# Reading mutations in a minibinder against adenylyl-sulfate kinase

The starting design is a helical minibinder of 77 residues that lies across helices and loops of adenylyl-sulfate kinase from Bacillota.

Target sequence: MENFTVWFTGLSGAGKSTLALKLERYLMEKDCNVQLLDGDIVREEIGSVFGYERTERIKMAKVLRLLAKLLNKKGITVIVAAIAPYEEIRQANRERLENYIEIFVECSIKNCIERDVKKLYQKAFRGEVENMIGVDDIYETPQNYDVKVNTSLESIEESFNKIKEYIEKILQRKGTT

Starting binder: MSKKDEELLKLVEKRIKEVGFKDDYSLPRLRQFIKNAHALRELMSKEEMKEIAKENKKKGGKYELFGIVMDVYLEEN

Predicted starting complex, target first:
């Protein structure tokens, strides 16, 4: 079975990590060798190496892409949960990762603000947190995704079922050919 | 973007010139700020929004820009 990288893109609070964890569990049940790379966890583990300005987010995306590429070479399917707000990042992913699957997790800014458990959006609107995507920096809406789900309009289970159906088709094609 | 939001965008650009805002801006950023103003209006009072606008304008740059957008939004809504 060829390895692939599934990258969840979307605003903070959109449900990327929840969906990524569900996919990880599903792939493990299918006996796939899988590694989840959560952008927030990776940032915490490497310390304050990269900031949140555009150039810094591009650098962070390069690190995640390199990790995914190296893991793929070792027979590991990779799931990335990271905002990836710029088309430049997503385009580089498509060019440099061999079996790249882009999942757009759409969620309205209103719903993301309402879910704001740690008041991160509220702090950002007051200027207490800088470079928040969707607040003071833009999220460039994906146009070339493989799957789109909308967690403002769907339950997490409904959104995950759409993702699972797409991934099952890929696994079945590779398994039969 | 609604027709009403495109009209609001034009009013924001006019206000930017009137107040002498010095920094660069992009239309996508202004459109995002308009979406943010709509979201905040549904979640908090006008008074709270005015305070956020005031604090942002003190910071300059993109924060001042957001404050300008909020001012125009509140005048029109």
């Amino acid at each position: 079975m060829e390895n692939f990288t599934v990258w969840f893109t979307g605003l903070s609070g959109a449900g990327k990590s929840t969906l990524a964890l569900k996919l990880e569990r599903y792939l493990m049940e299918k006996d796939c060798n899988v590694q989840l790379l959560d952008g927030d966890i990776v940032r915490e583990e490497i310390g304050s190496v990269f900031g949140y300005e555009r150039t810094e987010r591009i650098k962070m995306a390069k690190v995640l892409r390199l990790l995914a590429k190296l893991l793929n070479k070792k027979g590991i399917t990779v799931i990335v949960a990271a905002i990836a707000p710029y088309e430049e990042i997503r385009q580089a992913n498509r060019e440099r990762l061999e079996n790249y699957i882009e999942i757009f997790v759409e969620c309205s800014i209103k719903n993301c603000i309402e879910r704001d458990v740690k008041k991160l959006y509220q702090k950002a609107f007051r200027g207490e947190v800088e470079n928040m995507i969707g607040v003071d920096d833009i999220y460039e809406t994906p146009q070339n995704y493989d799957v789109k789900v909308n967690t403002s309009l769907e339950s997490i289970e409904e959104s995950f079922n759409k993702i699972k159906e797409y991934i099952e088709k890929i696994l079945q094609r590779k398994g039969t050919t | 973007m609604s027709k009403k939001d495109e009209e609001l965008l034009k009013l924001v650009e006019k206000r930017i010139k009137e107040v002498g805002f010095k920094d660069d801006y992009s239309l996508p950023r202004l459109r995002q700020f308009i979406k943010n103003a709509h979201a905040l209006r549904e979640l908090m009072s006008k008074e709270e929004m005015k305070e956020i606008a005031k604090e942002n304008k003190k910071k300059g740059g993109k924060y001042e820009l957001f404050g300008i957008v909020m001012d125009v939004y509140l005048e029109e809504n």

Binder helix 2 runs along the target from Ile138 and Gly134, past Phe125, to Lys110. Helix 3 meets Phe125 to Gly127, and helix 4 reaches Phe125, Glu130 and Asp136. Throughout, residues numbered above 100 belong to the target, and all others to the binder.

The structures, and whether binding rises or falls, are computed predictions that no measurement has confirmed. Each design is built on the best design so far and compared with it.

## Design 1: p.Phe33Leu/p.Leu40Tyr

Problem: In helix 2, Phe33 rests on Asp136 and Leu40 on Phe125. What happens when one loses a ring and the other gains one?

Solution: The modelled interface deteriorates sharply, with no reliable pose. Tyrosine may crowd Phe125, though either mutation could be responsible. Both are dropped.

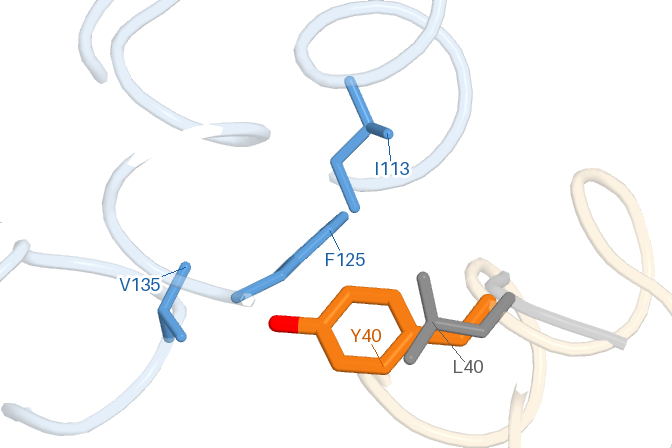
Position 40, p.Leu40Tyr, near Ile113, Phe125 and Val135, with the old side chain gray, the new orange and target residues blue. In every panel, a dashed line is a polar contact in that particular model; the text follows the consensus of the predictions, so the two can differ.

## Design 2: p.Asn56Ile

Problem: Asn56, in helix 3, hydrogen-bonds to the backbone of Phe125. How does a nonpolar replacement fare?

Solution: The modelled interaction gets much weaker, and the binder's placement becomes uncertain. Isoleucine's side chain cannot hydrogen-bond, which probably removes an anchor. Asn56 stays.

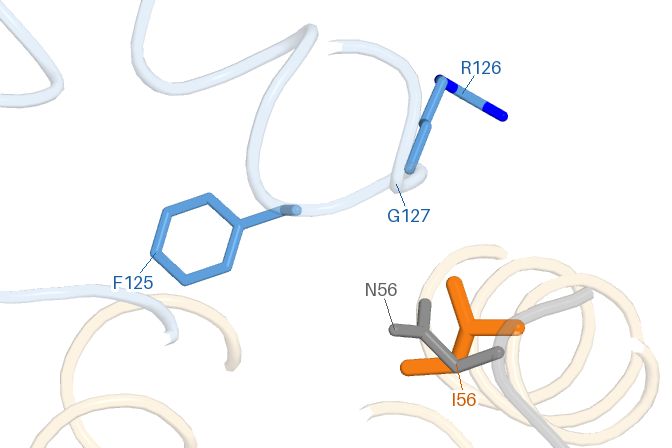
p.Asn56Ile beside Phe125, Arg126 and Gly127.

## Design 3: p.Pro28Ile/p.Lys35Met

Problem: In helix 2, Pro28 grazes Ile138 and Lys35 grazes Ile109. What do these hydrophobic replacements do?

Solution: The modelled interface deteriorates, so neither is kept. Without a trustworthy pose, the cause remains open.

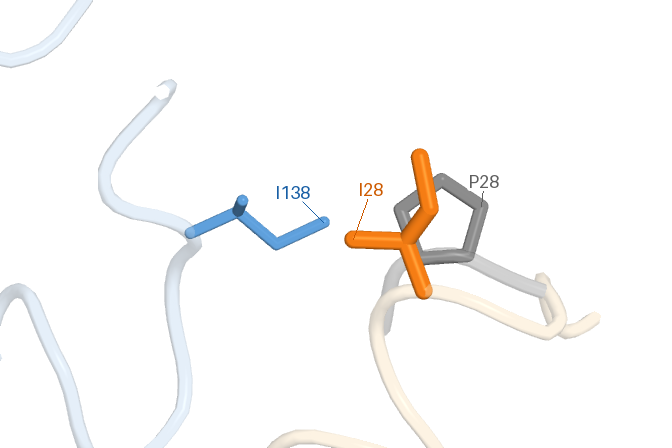
p.Pro28Ile near Ile138.

## Design 4: p.Glu42Asp/p.Leu43Phe/p.Asn56Val

Problem: Glu42 forms a salt bridge with Lys110, Leu43 lies against Ile113 and Glu114, and Asn56 bonds to Phe125. What follows from changing all three?

Solution: The modelled interaction gets far weaker, with no dependable pose, and the design is discarded. Losing the Asn56 bond might suffice, as design 2 suggests, so the shorter acid and larger ring cannot be judged separately.

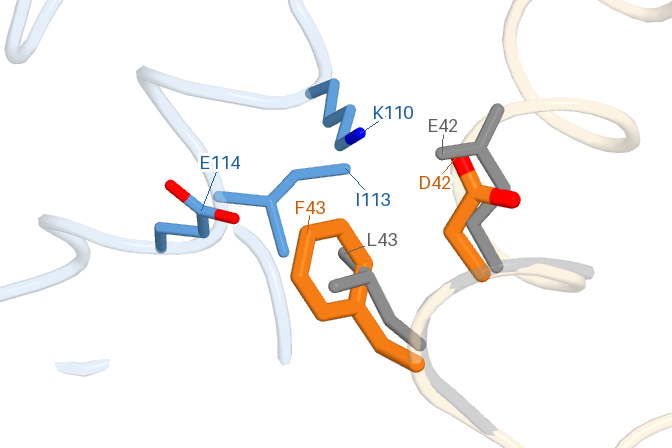
p.Leu43Phe and p.Glu42Asp near Lys110, Ile113 and Glu114.

## Design 5: p.Ala39Val/p.Tyr63Trp

Problem: Ala39 touches Lys110, while Tyr63, in helix 4, contacts Glu130 and hydrogen-bonds to Asp136. What does extra bulk do?

Solution: The modelled interface holds about level, and neither mutation is adopted. Val39 still meets Lys110. Trp63 spreads onto Ala124, Gly127 and Val135 but loses the hydrogen bond. Lys62 gains a salt bridge with Glu130, while Asn36 loses its bond to Gly134. Gains and losses may cancel.

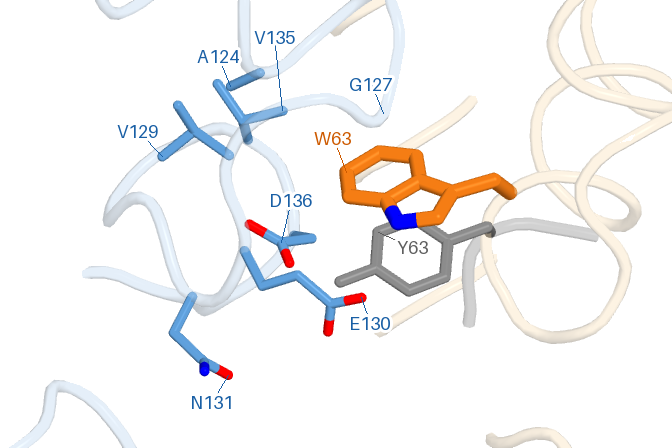
p.Tyr63Trp among residues including Ala124, Gly127, Glu130, Val135 and Asp136.

## Design 6: p.Asn36Gly/p.Glu42Pro/p.Lys62Ala

Problem: Asn36 hydrogen-bonds to the backbone of Gly134 and Val135. Glu42 pairs with Lys110, and Lys62 with Asp136 and Asp137. What happens without these polar side chains?

Solution: The modelled interface deteriorates severely, leaving no credible pose, and the design is set aside. Lost polar contacts could explain this, as could glycine and proline destabilizing helix 2.

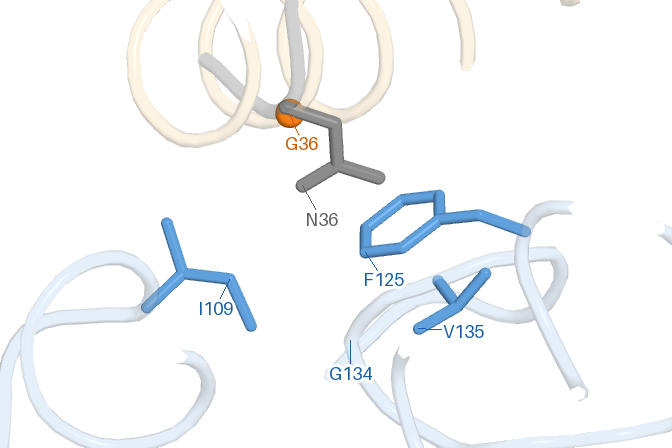
p.Asn36Gly, laid onto the earlier design's pose, near Ile109, Phe125, Gly134 and Val135.

## Design 7: p.Asn36Asp/p.Leu40Ala

Problem: Both residues touch Phe125, and Asn36 also bonds to the target backbone. How do an acid and a smaller side chain compare?

Solution: The modelled interaction gets much weaker and the pose is unresolved. Aspartate lacks asparagine's hydrogen-bond donor and brings negative charge near Asp136, while alanine covers less of Phe125. Either could matter, and both are rejected.

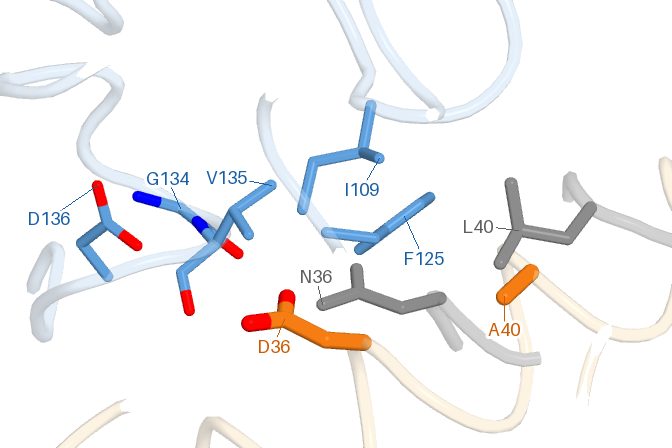
p.Asn36Asp and p.Leu40Ala near Phe125, Gly134, Val135 and Asp136.

## Design 8: p.Phe66Trp

Problem: Phe66, in helix 4, sits against Phe125. What does a larger ring change?

Solution: The modelled interaction is essentially unchanged, so Phe66 stays. Trp66 keeps the packing and adds a hydrogen bond to the Phe125 backbone, but Tyr63 loses hold of Asp136, perhaps offsetting the gain.

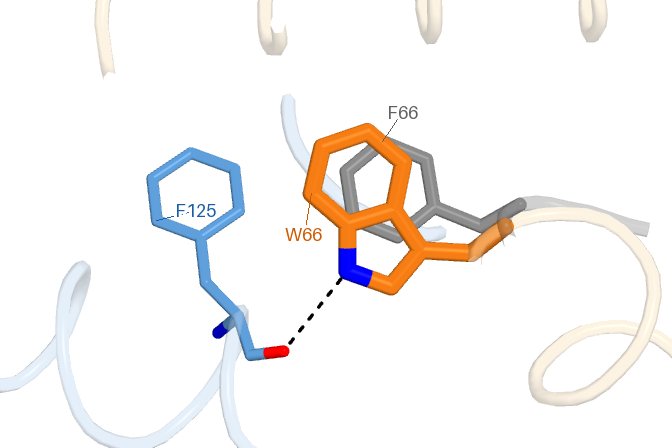
p.Phe66Trp beside Phe125.

## Design 9: p.Arg29Leu/p.Phe33Tyr

Problem: Arg29 forms a salt bridge with Asp137 and touches Ile138, while Phe33 rests on Asp136. What comes of removing the charge and adding a hydroxyl?

Solution: The modelled interface improves, making this the best design so far. Leu29 settles against Asp136, and Tyr33 only brushes Val135 and Asp136. The salt bridge appears dispensable, possibly because exposed charge pairs compete with water, but neither mutation can be credited alone.

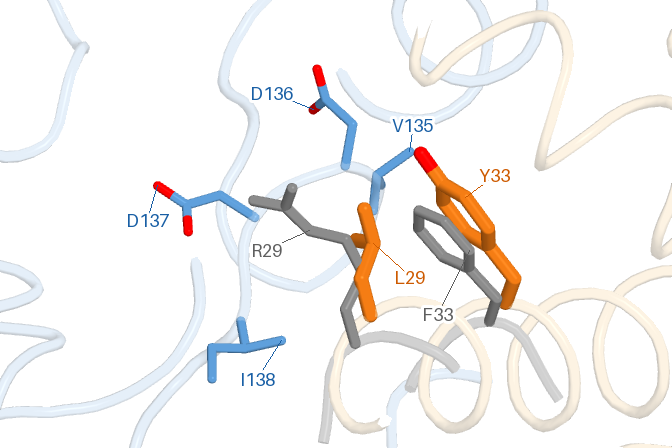
p.Arg29Leu and p.Phe33Tyr along Val135, Asp136, Asp137 and Ile138.

## Design 10: p.Ser26Thr

Problem: Ser26 lies in a loop and has no lasting target contact. What does an added methyl group do?

Solution: The modelled interaction gets stronger, and the mutation is carried forward. Thr26 makes no lasting contact either, so the contacts leave the gain unexplained.

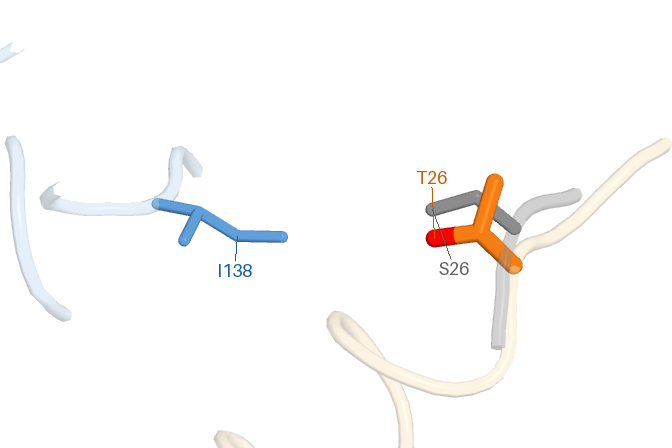
p.Ser26Thr with Ile138 nearby.

## Design 11: p.His38Asn

Problem: His38, in helix 2, has no regular contact with the target. How does asparagine compare?

Solution: The modelled interface stays much the same, and the mutation is not adopted. Asn38 also stays clear of the target. Elsewhere, Ile52 gains contact with Phe125 and Tyr63 loses Gly127.

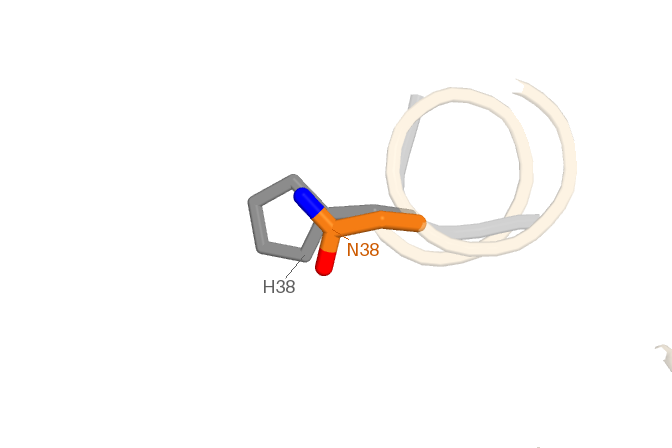
p.His38Asn, with no target residue close enough to draw.

## Design 12: p.Pro28Gln

Problem: Pro28 now leans on Ile138. What does a flexible, polar side chain do here?

Solution: The modelled interaction gets weaker, so Pro28 stays. Gln28 still touches Ile138, and Tyr25 even gains a hydrogen bond to Asp137. Contacts do not explain the decline. Proline's rigidity may help shape this part of helix 2, which would also fit design 3.

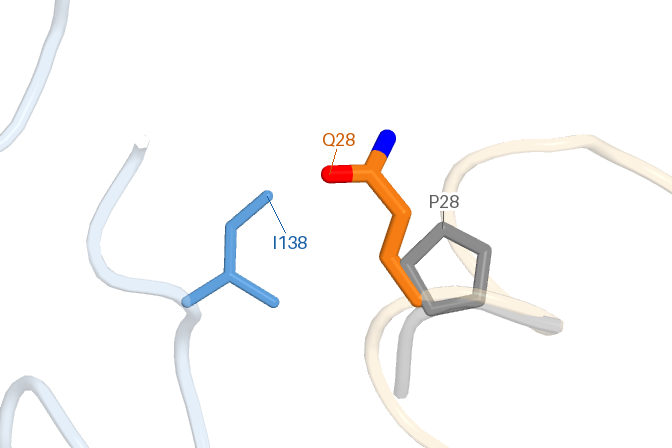
p.Pro28Gln beside Ile138.

## Design 13: p.Glu42Tyr/p.Glu51Gln

Problem: Glu42 pairs with Lys110, and Glu51, in helix 3, skims Arg126. What happens when both become neutral?

Solution: The modelled interface deteriorates greatly, and both glutamates are retained. Tyr42 touches Lys110 without a salt bridge, Gln51 makes no lasting contact, and Ile52 and Glu55 let go of Arg126. Lost charge pairing is a plausible cause, at either site or both.

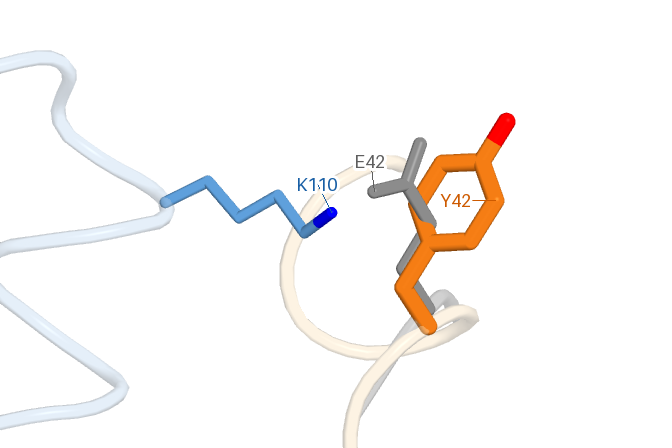
p.Glu42Tyr beside Lys110.

## Design 14: p.His38Asn/p.Arg41Gly/p.Tyr63Phe

Problem: His38 and Arg41, in helix 2, make no lasting target contact. Tyr63 touches Gly127 and Glu130 and hydrogen-bonds to Asp136. How does this combination fare?

Solution: The modelled interface improves, and all three mutations are kept. Phe63 still meets Gly127 and Glu130 without the hydrogen bond, while Asn38 and Gly41 stay out of contact. Gln32 gains Ile138 and Tyr33 gains Asp136, though contacts with Gly134 and Arg126 are lost. Since p.His38Asn alone changed little, the other mutations probably contribute, in unknown shares.

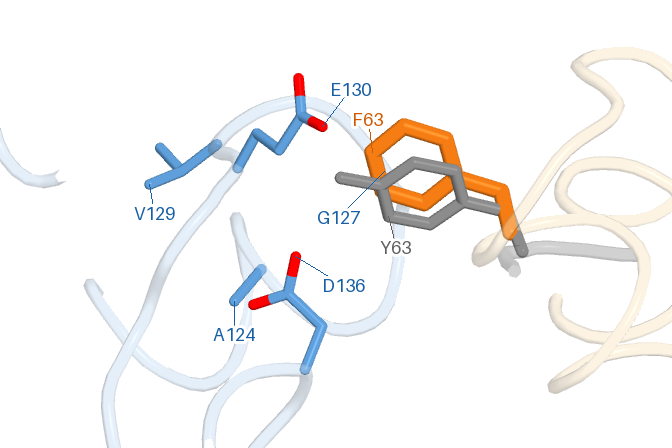
p.Tyr63Phe near Ala124, Gly127, Val129, Glu130 and Asp136.

## Design 15: p.Lys50Arg/p.Gly67Ala/p.Met70Leu

Problem: Lys50, in helix 3, and Gly67 and Met70, in helix 4, all lack lasting target contacts. What do these conservative changes do?

Solution: The modelled interaction gets stronger, giving a new best design so far. The new residues also stay off the target, but Asn36 regains its Gly134 bond, Leu40 reaches Ile113, and Glu51 pairs with Arg126. Gln32 and Phe63 give up some packing. A steadier fold is one possible explanation, as alanine favors helices more than glycine does.

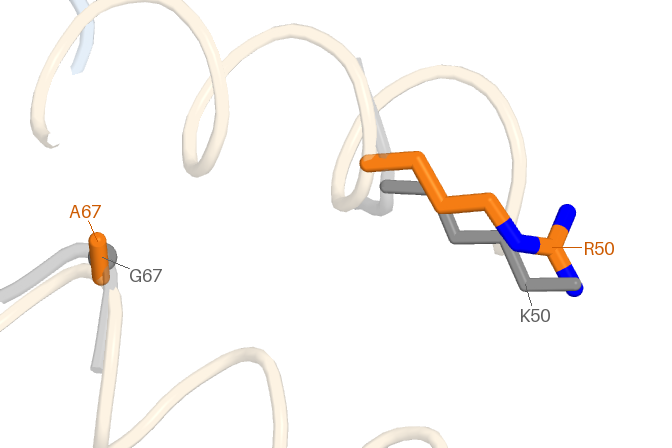
p.Lys50Arg and p.Gly67Ala, with no target residue close enough to draw.

## Design 16: p.Phe66Glu

Problem: Phe66 lies against Phe125. How does a charged side chain fare there?

Solution: The modelled interface deteriorates markedly, and the mutation is dropped. Glu66 only grazes Phe125 and Val135, and Asn36, Leu40 and Ile52 lose contacts too. With tryptophan tolerated in design 8, this position seems to need a large nonpolar surface.

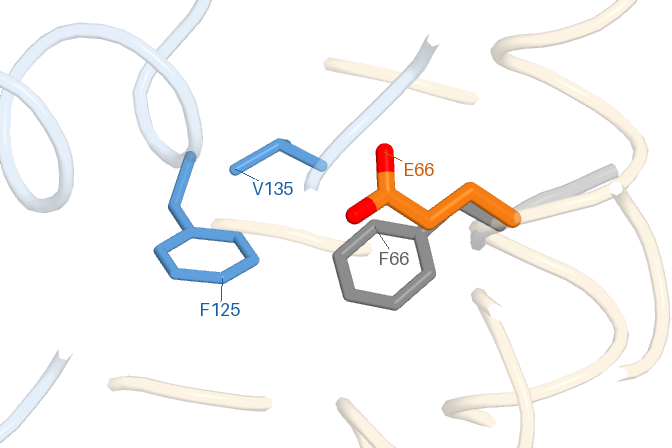
p.Phe66Glu near Phe125 and Val135.

## What this target wants from a binder

Design 15 is the best overall, with a confidently modelled interface far better than the starting one. It combines the mutations of designs 9, 10, 14 and 15.

Final binder: MSKKDEELLKLVEKRIKEVGFKDDYTLPLLRQYIKNANALGELMSKEEMREIAKENKKKGGKFELFAIVLDVYLEEN

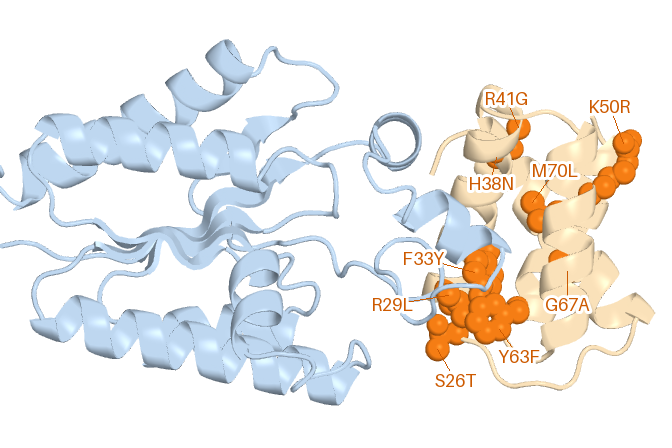
The final complex, with the target pale blue, the binder pale orange and side chains that differ from the start as orange spheres.

The predictions favor nonpolar packing around the target's Phe125 and Ile113, supplied by Leu40, Leu43, Ile52 and an aromatic ring at position 66. They also favor amides that hydrogen-bond to the target backbone: Asn56 at Phe125, and Gln32 and Asn36 along Gly134 and Val135. Around these, acids at 42, 51 and 55 face Lys110 and Arg126, while Lys59 and Lys62 face Glu130 and Asp136. Position 29 can do without its charge, and position 63 without its hydroxyl.

The predictions argue against a nonpolar residue at 56, an acid at 66 and replacing Pro28. Changes to Asn36, Leu40 and Glu42 also fare poorly, though each is tested only alongside other mutations. Positions without direct contact deserve attention too, since changes there can improve the modelled interface.